# A helical minibinder on a DUF1018 protein

The binder covers a surface formed by two helical stretches and an adjoining loop, where hydrophobic side chains lie among charged ones. The target is a DUF1018 domain-containing protein from Bacteroidota, possibly a single domain of it. All structures and binding changes here come from computation, and none has been observed experimentally.

Target sequence: MSTNPHARFFGLLKQLPHQSKEDLVWQYSNMLTTSLSEFASKRPEAYTTMIRDLERTVNKMEEPKQPQKPSVKTTSAITKKLRSGILTRLQKHGVDTTSWAKVNSFMENPRIAGQKLYEMTDQEMIDFIPKLVCILKKDKQRQEETERLTLMN

Starting binder sequence: DSDEESKEKEKIIEYLFELIFKLIEIMKKTGDDDNDFFYEIFELLLELLKDNGVDDSVIEYLMELAKN

A model of the two together, with the target as the first chain:
Amino acid sequence: MSTNPHARFFGLLKQLPHQSKEDLVWQYSNMLTTSLSEFASKRPEAYTTMIRDLERTVNKMEEPKQPQKPSVKTTSAITKKLRSGILTRLQKHGVDTTSWAKVNSFMENPRIAGQKLYEMTDQEMIDFIPKLVCILKKDKQRQEETERLTLMN
Amino acid sequence: DSDEESKEKEKIIEYLFELIFKLIEIMKKTGDDDNDFFYEIFELLLELLKDNGVDDSVIEYLMELAKN
């Protein structure tokens, strides 16, 4: 009988290389805390979303990979432009795009892409860009609401 | 060998069609917020299709499809 209320989270985390509890909790709690217990208590809906996103990412790792593109030389301009578009949007959101470690940490978050930028296929990047815009817009709106409530003091 | 080169071009064309139809679908769903960026990719895909021998009539069809 499992008595750990966060056993599912830690089981999922074990399957996700380069992810840490503190980073995930910090990001999903919108920078409220790094404590898993505090996060689950104060933001239960965000906690549930985190678990669902982690499950989706683990499931994606078990699916067959998309076919390799037929020629890197012929299609590299498309790949470069898609990657540049993603990097530009990360930069506008405040991610340090001069550091691959920081870009990859952001992108590997299951809430974001669940994989490193350079691991994405062209098709995955095309699907991802609208999702990224939605995520970043939602985060910006949440930051603005928090600032507004603080200033009303 | 022209047979192997022709098969490679067919694979490239198929790949490009898969990308451009996906892009058209995305452009219709996202509205105007990222249209300039997606349209730049769309034009690059059309250029690559032309470079690989796709007829201008198909190019014009794709342009009309993205317009609506």

The 68-residue binder lays two helices on this surface. Helix 1 runs from the target's loop near Pro70 past Gln123, Ile126 and Asp127, while helix 2 covers the target's Ile78, Lys81, Leu82, Gly85, Arg89 and Ile129. Mutations are always in the binder, and residues numbered above 68 are always the target's. Each mutant is built on the running best, initially the starting design.

## The hydrophobic patch under the helices

For the Phe37His, Phe38Tyr, Leu48Ser mutant, predicted affinity falls sharply. Binder Phe37 lies across target Lys81, Gly85, Arg89 and Ile129, whereas the more polar histidine only grazes Arg89. Tyr38 keeps the contacts with Ile129 and Pro130, but Ser48 hardly reaches Ile78, and binder Leu19 and Leu44 also leave that residue. The widespread loss of packing is a likely cause.

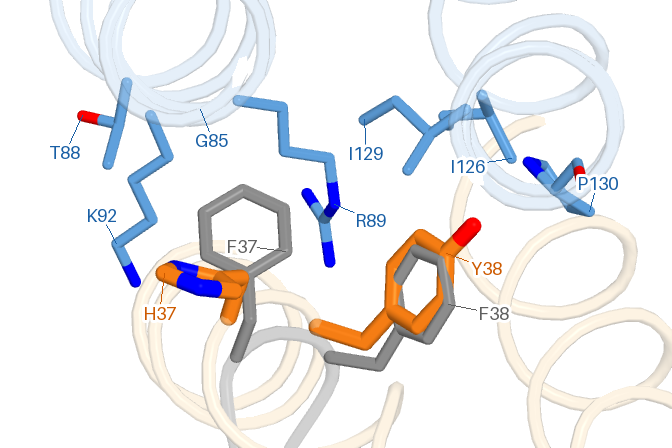
Phe37His and Phe38Tyr near target Gly85, Arg89, Ile129 and Pro130, with old side chains gray, new ones orange and target residues blue. In every panel, a dashed line is a polar contact in that particular model; only those that persist from model to model count as bonds in the text.

The modelled interaction of the Phe37Trp, Ile41Ser, Asn52Met mutant loses much strength against the running best. No reliable placement emerges, so the new contacts are unknown. Tryptophan may be too bulky over target Gly85, and serine removes the hydrocarbon that Ile41 sets against Lys81 and Leu82. Asn52 only brushes Thr74 to begin with.

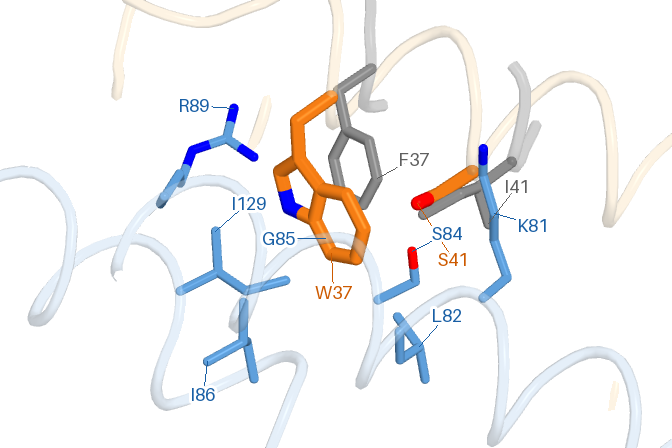
Phe37Trp and Ile41Ser beside target Lys81, Leu82, Gly85, Arg89 and Ile129.

The Leu19Pro, Asp34Gly, Phe37Leu, Ile41Asn mutant is predicted to bind far worse. Its position on the target is also uncertain. Proline and glycine both tend to destabilize helices, and here they replace a leucine against target Ile126 and an aspartate paired with Arg89. Positions 37 and 41 lose hydrophobic bulk too, so blame cannot be divided.

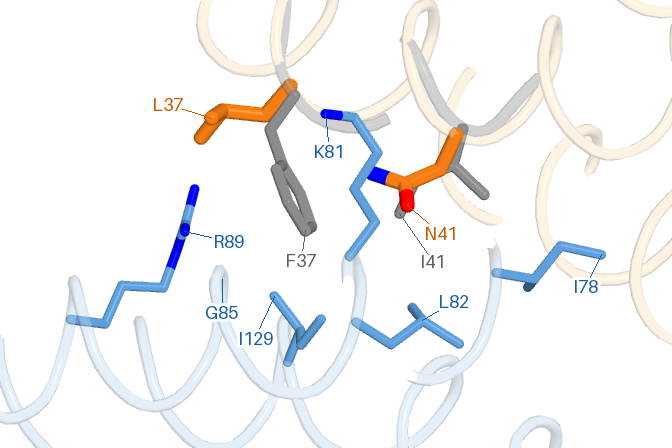
Phe37Leu and Ile41Asn, overlaid on the earlier design's pose, near target Lys81, Leu82, Gly85 and Ile129.

With Leu23Ile and Ile41Val, computed affinity rises. Ile23 rests on target Ile126, which leucine scarcely reaches. Val41 gives up Lys81 but stays on Leu82, and binder Lys22 loses its packing against Asp127. These small changes of shape preserve hydrophobic character and may improve the fit. Both carry forward into the running best.

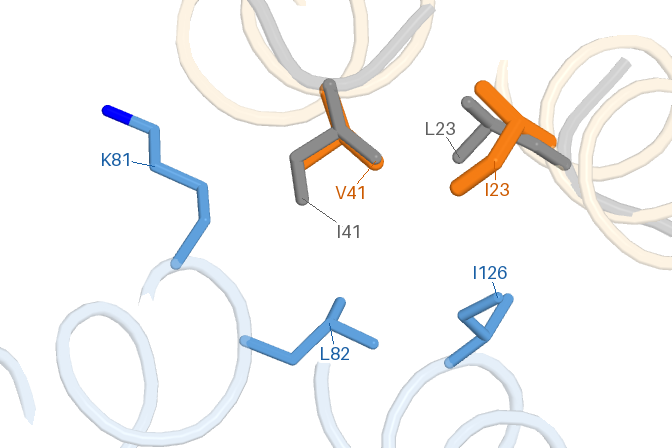
Ile41Val and Leu23Ile with target Lys81, Leu82 and Ile126.

The Ile26Glu, Leu44Asn mutant makes a weaker predicted interaction than the running best. Ile26 covers target Ile126 and Pro130, while glutamate instead brings a negative charge close to Asp127. Leu44 sits on Ala77 and Ile78, while asparagine only skims Ile78 and Lys81. Repulsion and lost packing probably both contribute.

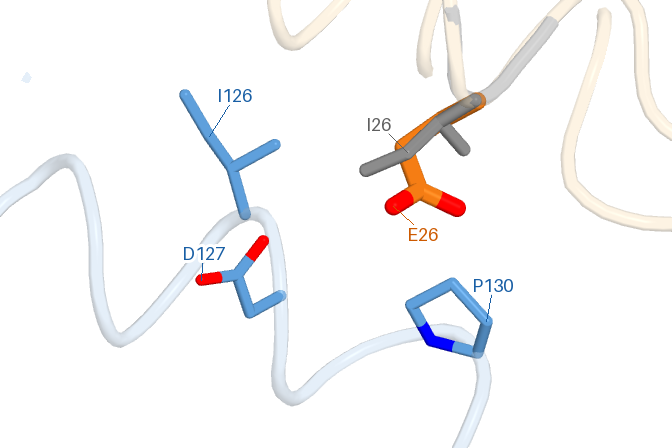
Ile26Glu next to target Ile126, Asp127 and Pro130.

## The loop and the charged rim

The Ile12Phe, Glu40Tyr mutant is expected to bind less well. Position 12 shifts along the target's loop, from Pro70 and Thr74 to Lys73, Thr74 and Thr75. Binder Leu48 gains loop contacts, but Tyr15 loses Thr75 and its hydrogen bond to Asp122. Tyr40 still leans on Lys81 but cannot form glutamate's salt bridge. The added packing apparently fails to repay these losses.

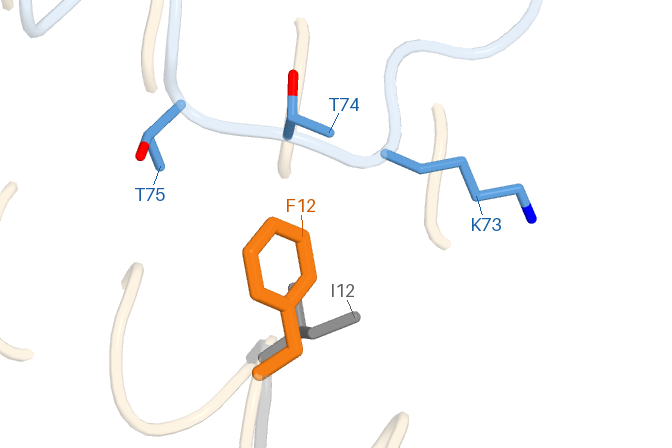
Ile12Phe, with the old binder overlaid on the new pose, near target Lys73, Thr74 and Thr75.

For Glu8Leu with Phe37Glu, predicted affinity drops steeply. The complex has no dependable arrangement. Leucine cannot make Glu8's hydrogen bond to the backbone of target Ser71, and position 37 trades a ring for a charge over Leu82, Gly85 and Ile129. Nearby Lys81 and Arg89 seem insufficient to make that site suit an acid.

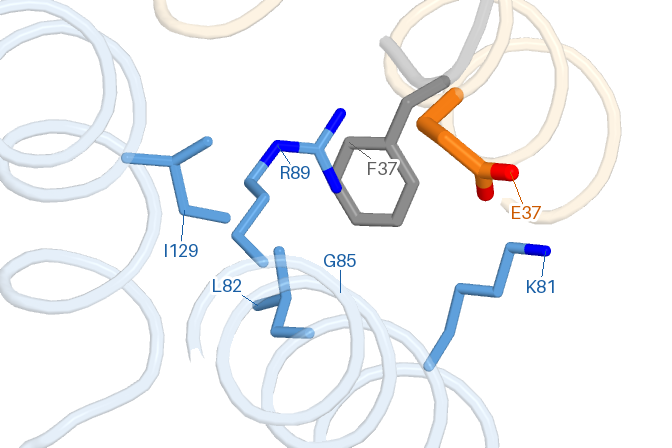
Phe37Glu, overlaid on the earlier design's pose, among target Lys81, Leu82, Gly85, Arg89 and Ile129.

The computed interaction of the Lys11Ala, Phe37Met mutant loses strength. Lys11 has only a glancing contact with target Pro70 to lose. Met37 keeps Arg89 and Ile129 but leaves Lys81, Leu82 and Gly85, and binder Glu40 stops packing against Lys81. This suggests that hydrophobicity alone is not enough at 37: a flat ring can lie close over a glycine, which has no side chain in the way.

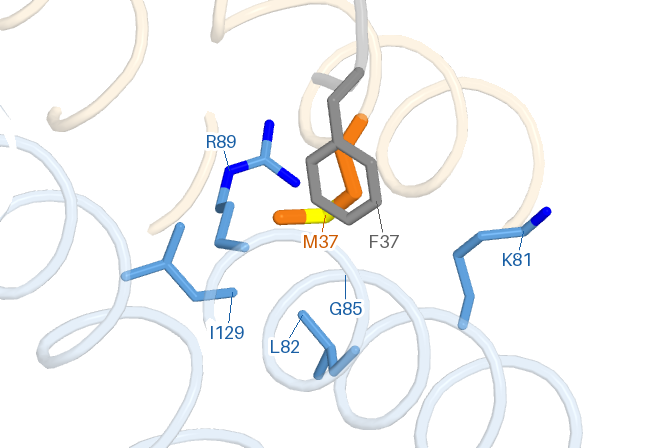
Phe37Met facing target Lys81, Leu82, Gly85, Arg89 and Ile129.

The Lys22Arg, Asp34Leu, Phe38Tyr, Leu48Asp mutant is predicted to bind better. Arg22 keeps the salt bridge to target Asp127, though not lysine's packing. Leu34 exchanges a salt bridge with Arg89 for hydrophobic contact with Ile129, Pro130 and Val133. Tyr38 hydrogen-bonds to the backbone of Ile126, and Asp48 to that of Thr75 while still touching Ile78. At the loop, binder Ile12 and Tyr15 leave Pro70, and Tyr15 reaches Val72.

All four mutations join the running best, with no way to credit one alone. Phe38Tyr also appears in the first mutant, whose predicted loss probably owes more to its other mutations.

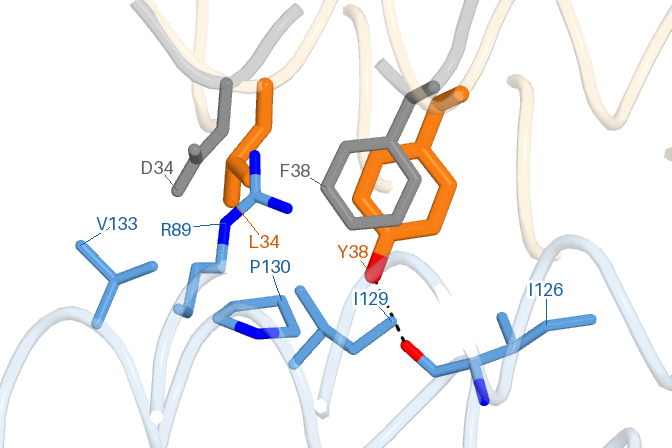
Asp34Leu and Phe38Tyr with target Arg89, Ile126, Ile129, Pro130 and Val133.

With Tyr15Leu, Tyr38Leu and Leu44Val, modelled affinity falls. Leu15 preserves the contacts with target Val72 and Thr74, and Val44 stays on Ile78, swapping Lys81 for Ala77. The clearest change is at 38, where leucine loses both the backbone hydrogen bond and the packing on Ile126 and Pro130. Binder Phe37 also slips off Leu82.

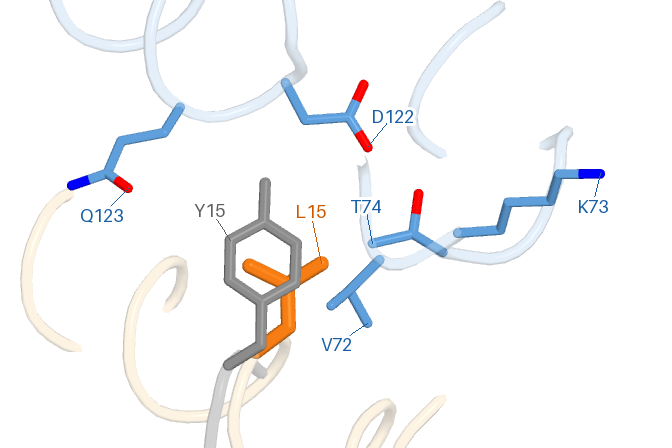
Tyr15Leu near target Val72, Lys73, Thr74, Asp122 and Gln123.

The Leu16Tyr, Ile26Gln, Phe37Met, Glu40Lys mutant forms a much weaker predicted interaction. Tyr16 gains a hydrogen bond to target Thr74 and Gln26 one to Asp127. However, Met37 again leaves Lys81, Leu82 and Gly85, and Lys40 replaces the salt bridge to Lys81 with a like charge that barely meets it. Binder Asp48 also loses Thr75. The new hydrogen bonds appear to be poor compensation.

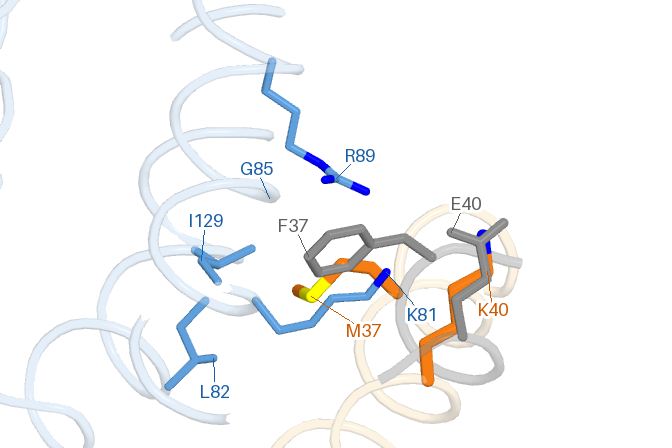
Phe37Met and Glu40Lys beside target Lys81, Leu82, Gly85, Arg89 and Ile129.

The Tyr15His, Phe21Leu mutant is computed to bind worse. His15 does not hold tyrosine's contacts with target Val72 and Thr74, while binder Asp48 loses Thr75 and Leu34 loses Ile129. A looser grip on the loop is plausible. Neither residue at 21 steadily touches the target, so any effect there would be indirect.

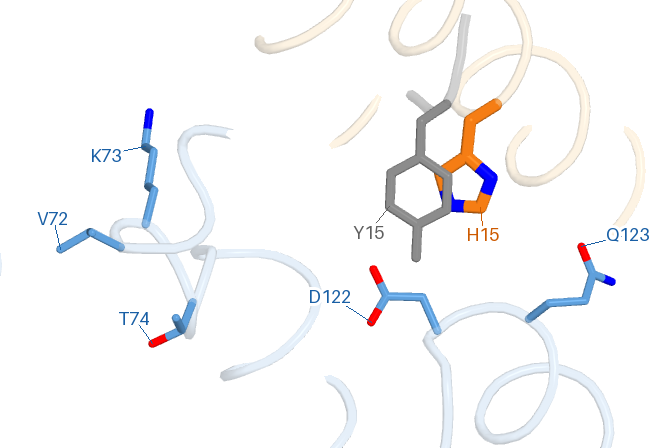
Tyr15His alongside target Val72, Lys73, Thr74, Asp122 and Gln123.

## The surface around Ile78, Ile126 and Val133

For the Ile12Met, Leu19Tyr, Ile23Ala, Leu45Met mutant, predicted affinity falls a long way. Ala23 no longer reaches target Ile126. Tyr19 keeps Gln123 and Ile126, Met45 keeps Ile78, and position 12 remains marginal. Binder Asp48 loses its backbone hydrogen bond. A gap at 23 or crowding at 19 could matter, but the contacts do not explain so large a drop.

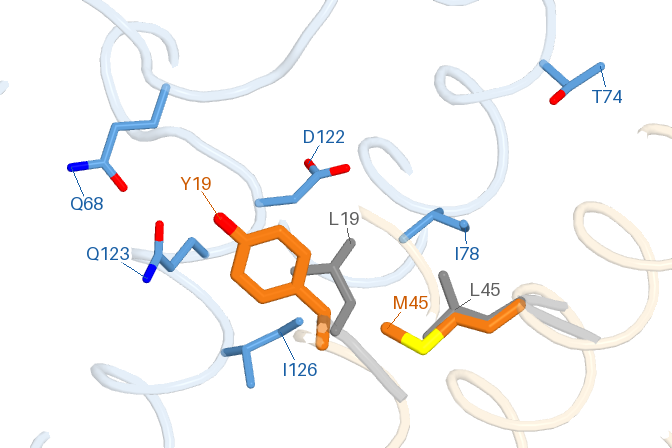
Leu19Tyr and Leu45Met with target Thr74, Ile78, Asp122, Gln123 and Ile126.

The modelled interaction of the Leu16Met, Leu34Pro mutant weakens. Met16, like leucine, just brushes target Thr74. Pro34 gives up the packing on Ile129, Pro130 and Val133, retaining only faint contact with Arg89 and Ile129, and binder Asp48 loses its backbone hydrogen bond. Uncovering that hydrophobic patch is a likely cost.

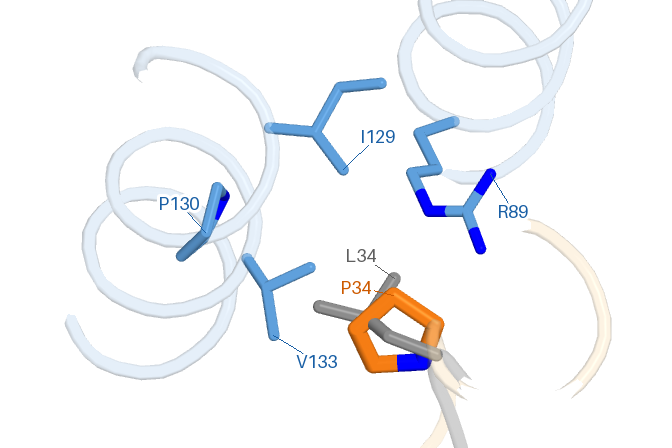
Leu34Pro near target Arg89, Ile129, Pro130 and Val133.

The Arg22Glu, Leu34Tyr mutant is expected to bind more weakly. Glu22 turns a salt bridge with target Asp127 into an encounter between negative charges. Tyr34 keeps Pro130 and Val133 but not Ile129. Binder Tyr15 gains a hydrogen bond to Asp122, which seems too little to offset the charge reversal and altered packing.

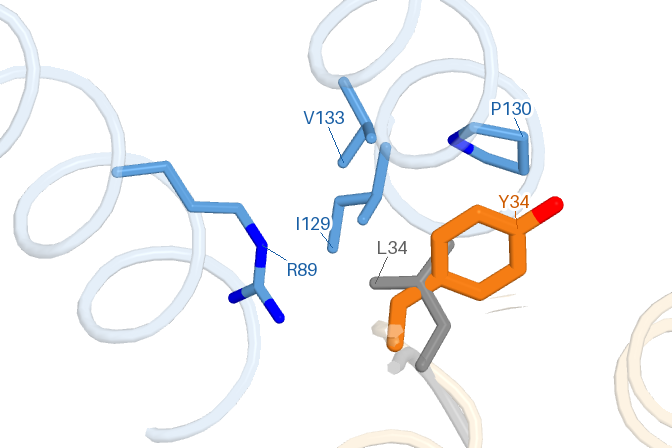
Leu34Tyr with target Arg89, Ile129, Pro130 and Val133.

With Thr30Val, Tyr39Phe and Leu45Met, predicted affinity rises. Positions 30 and 39 make no lasting target contact before or after, and Met45 sits on Ile78 as leucine does. Binder Asp33 gains a salt bridge to Arg89, but Leu34 loses Ile129 and Pro130, and Asp48 its backbone hydrogen bond. These contacts offer no clear explanation. All three mutations enter the running best.

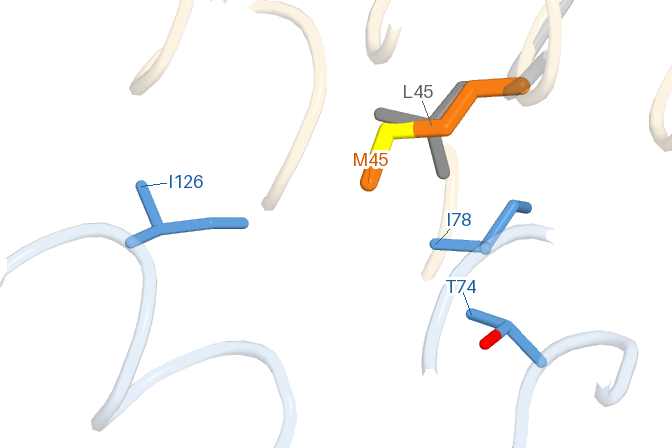
Leu45Met near target Thr74, Ile78 and Ile126.

The Ile12Leu, Tyr15Asp, Ile26Met, Leu44Met mutant loses predicted strength against the running best. Asp15 abandons target Val72 and Thr74, Leu12 moves from Val72 to Thr74, and Met26 moves from Ile126 to Pro130. Met44 adds Ala77, and binder Leu34 regains Ile129 and Pro130. The loss of cover on Val72 and Ile126 may outweigh these gains.

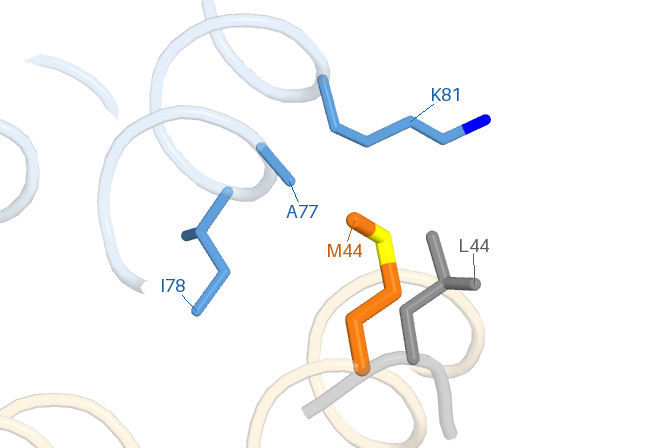
Leu44Met against target Ala77, Ile78 and Lys81.

The Ile12His, Leu19Asn, Phe37Leu, Tyr38Gln mutant is predicted to bind much worse. His12 loses target Val72, and binder Tyr15 also leaves the loop. Asn19 puts a polar group against Ile126, Leu37 trades Leu82 for Arg89, and Asp33 loses its salt bridge. Gln38 keeps the hydrogen bond to Ile126 but none of the ring's packing, suggesting that this bond alone cannot sustain the interface.

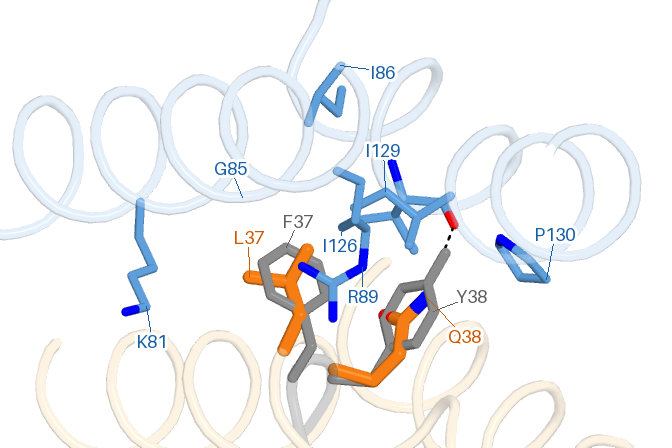
Phe37Leu and Tyr38Gln, with the old binder overlaid on the new pose, near target Lys81, Gly85, Ile126, Ile129 and Pro130.

For the Ile12Trp, Arg22His, Leu34Glu mutant, computed affinity falls. Trp12 stays on target Val72, but binder Tyr15 leaves the loop and hydrogen-bonds to Asp122. His22 adds packing yet offers Asp127 only a hydrogen bond in place of a salt bridge. Glu34 pairs with Arg89 as Asp33 lets go, so that bridge probably adds little.

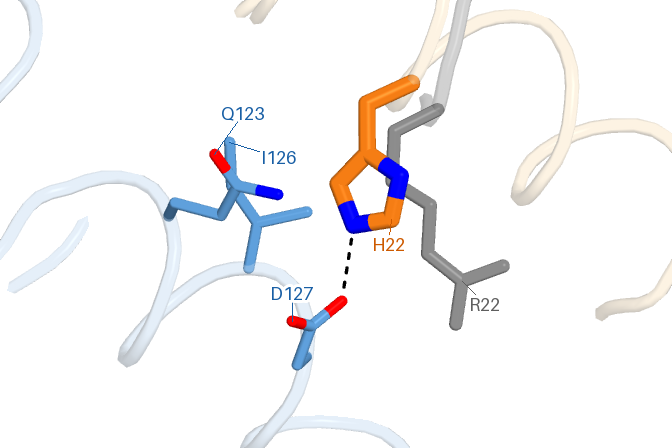
Arg22His beside target Gln123, Ile126 and Asp127.

## What the target wants

The best design overall carries Lys22Arg, Leu23Ile, Thr30Val, Asp34Leu, Phe38Tyr, Tyr39Phe, Ile41Val, Leu45Met and Leu48Asp. It is predicted to bind far better than the start, with a confidently modelled interface.

Final binder sequence: DSDEESKEKEKIIEYLFELIFRIIEIMKKVGDDLNDFYFEVFELMLEDLKDNGVDDSVIEYLMELAKN

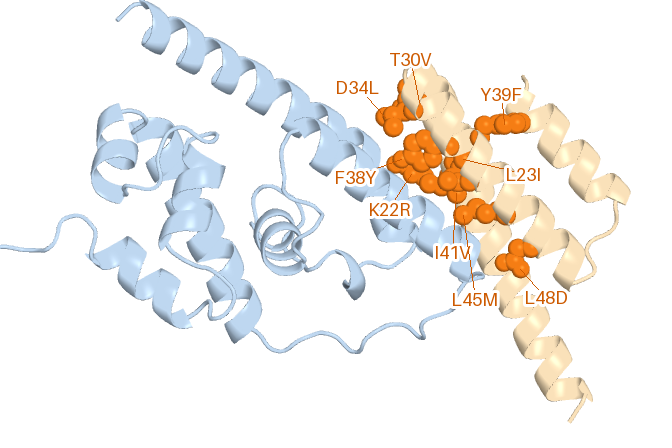
The final complex, with the target pale blue, the binder pale orange and side chains that differ from the start as orange spheres.

Every mutant combines mutations, so preferences at single positions are inferences. The predictions favor a hydrophobic center built around two binder rings: Phe37 over target Lys81, Leu82, Gly85 and Ile129, and Tyr38 on Ile126, Ile129 and Pro130 with a backbone hydrogen bond. Every mutant replacing Phe37 has lower predicted affinity. Around these rings, the favored side chains are aliphatic: Leu19, Ile23 and Ile26 on target Ile126, Leu34 on Val133, Val41 on Leu82, and Leu44 and Met45 on Ile78.

At the rim, the predictions favor complementary charges, with binder Arg22 facing Asp127, Glu40 facing Lys81 and Asp33 facing Arg89. At the target's loop, they favor Ile12 and Tyr15 against Val72, and accept Asp48 beside Thr75. They disfavor acids near Asp127, a positive charge opposite Lys81, proline in the contacting helices, and polar side chains at 19, 37, 41 or 44, where hydrophobic packing carries the modelled interface.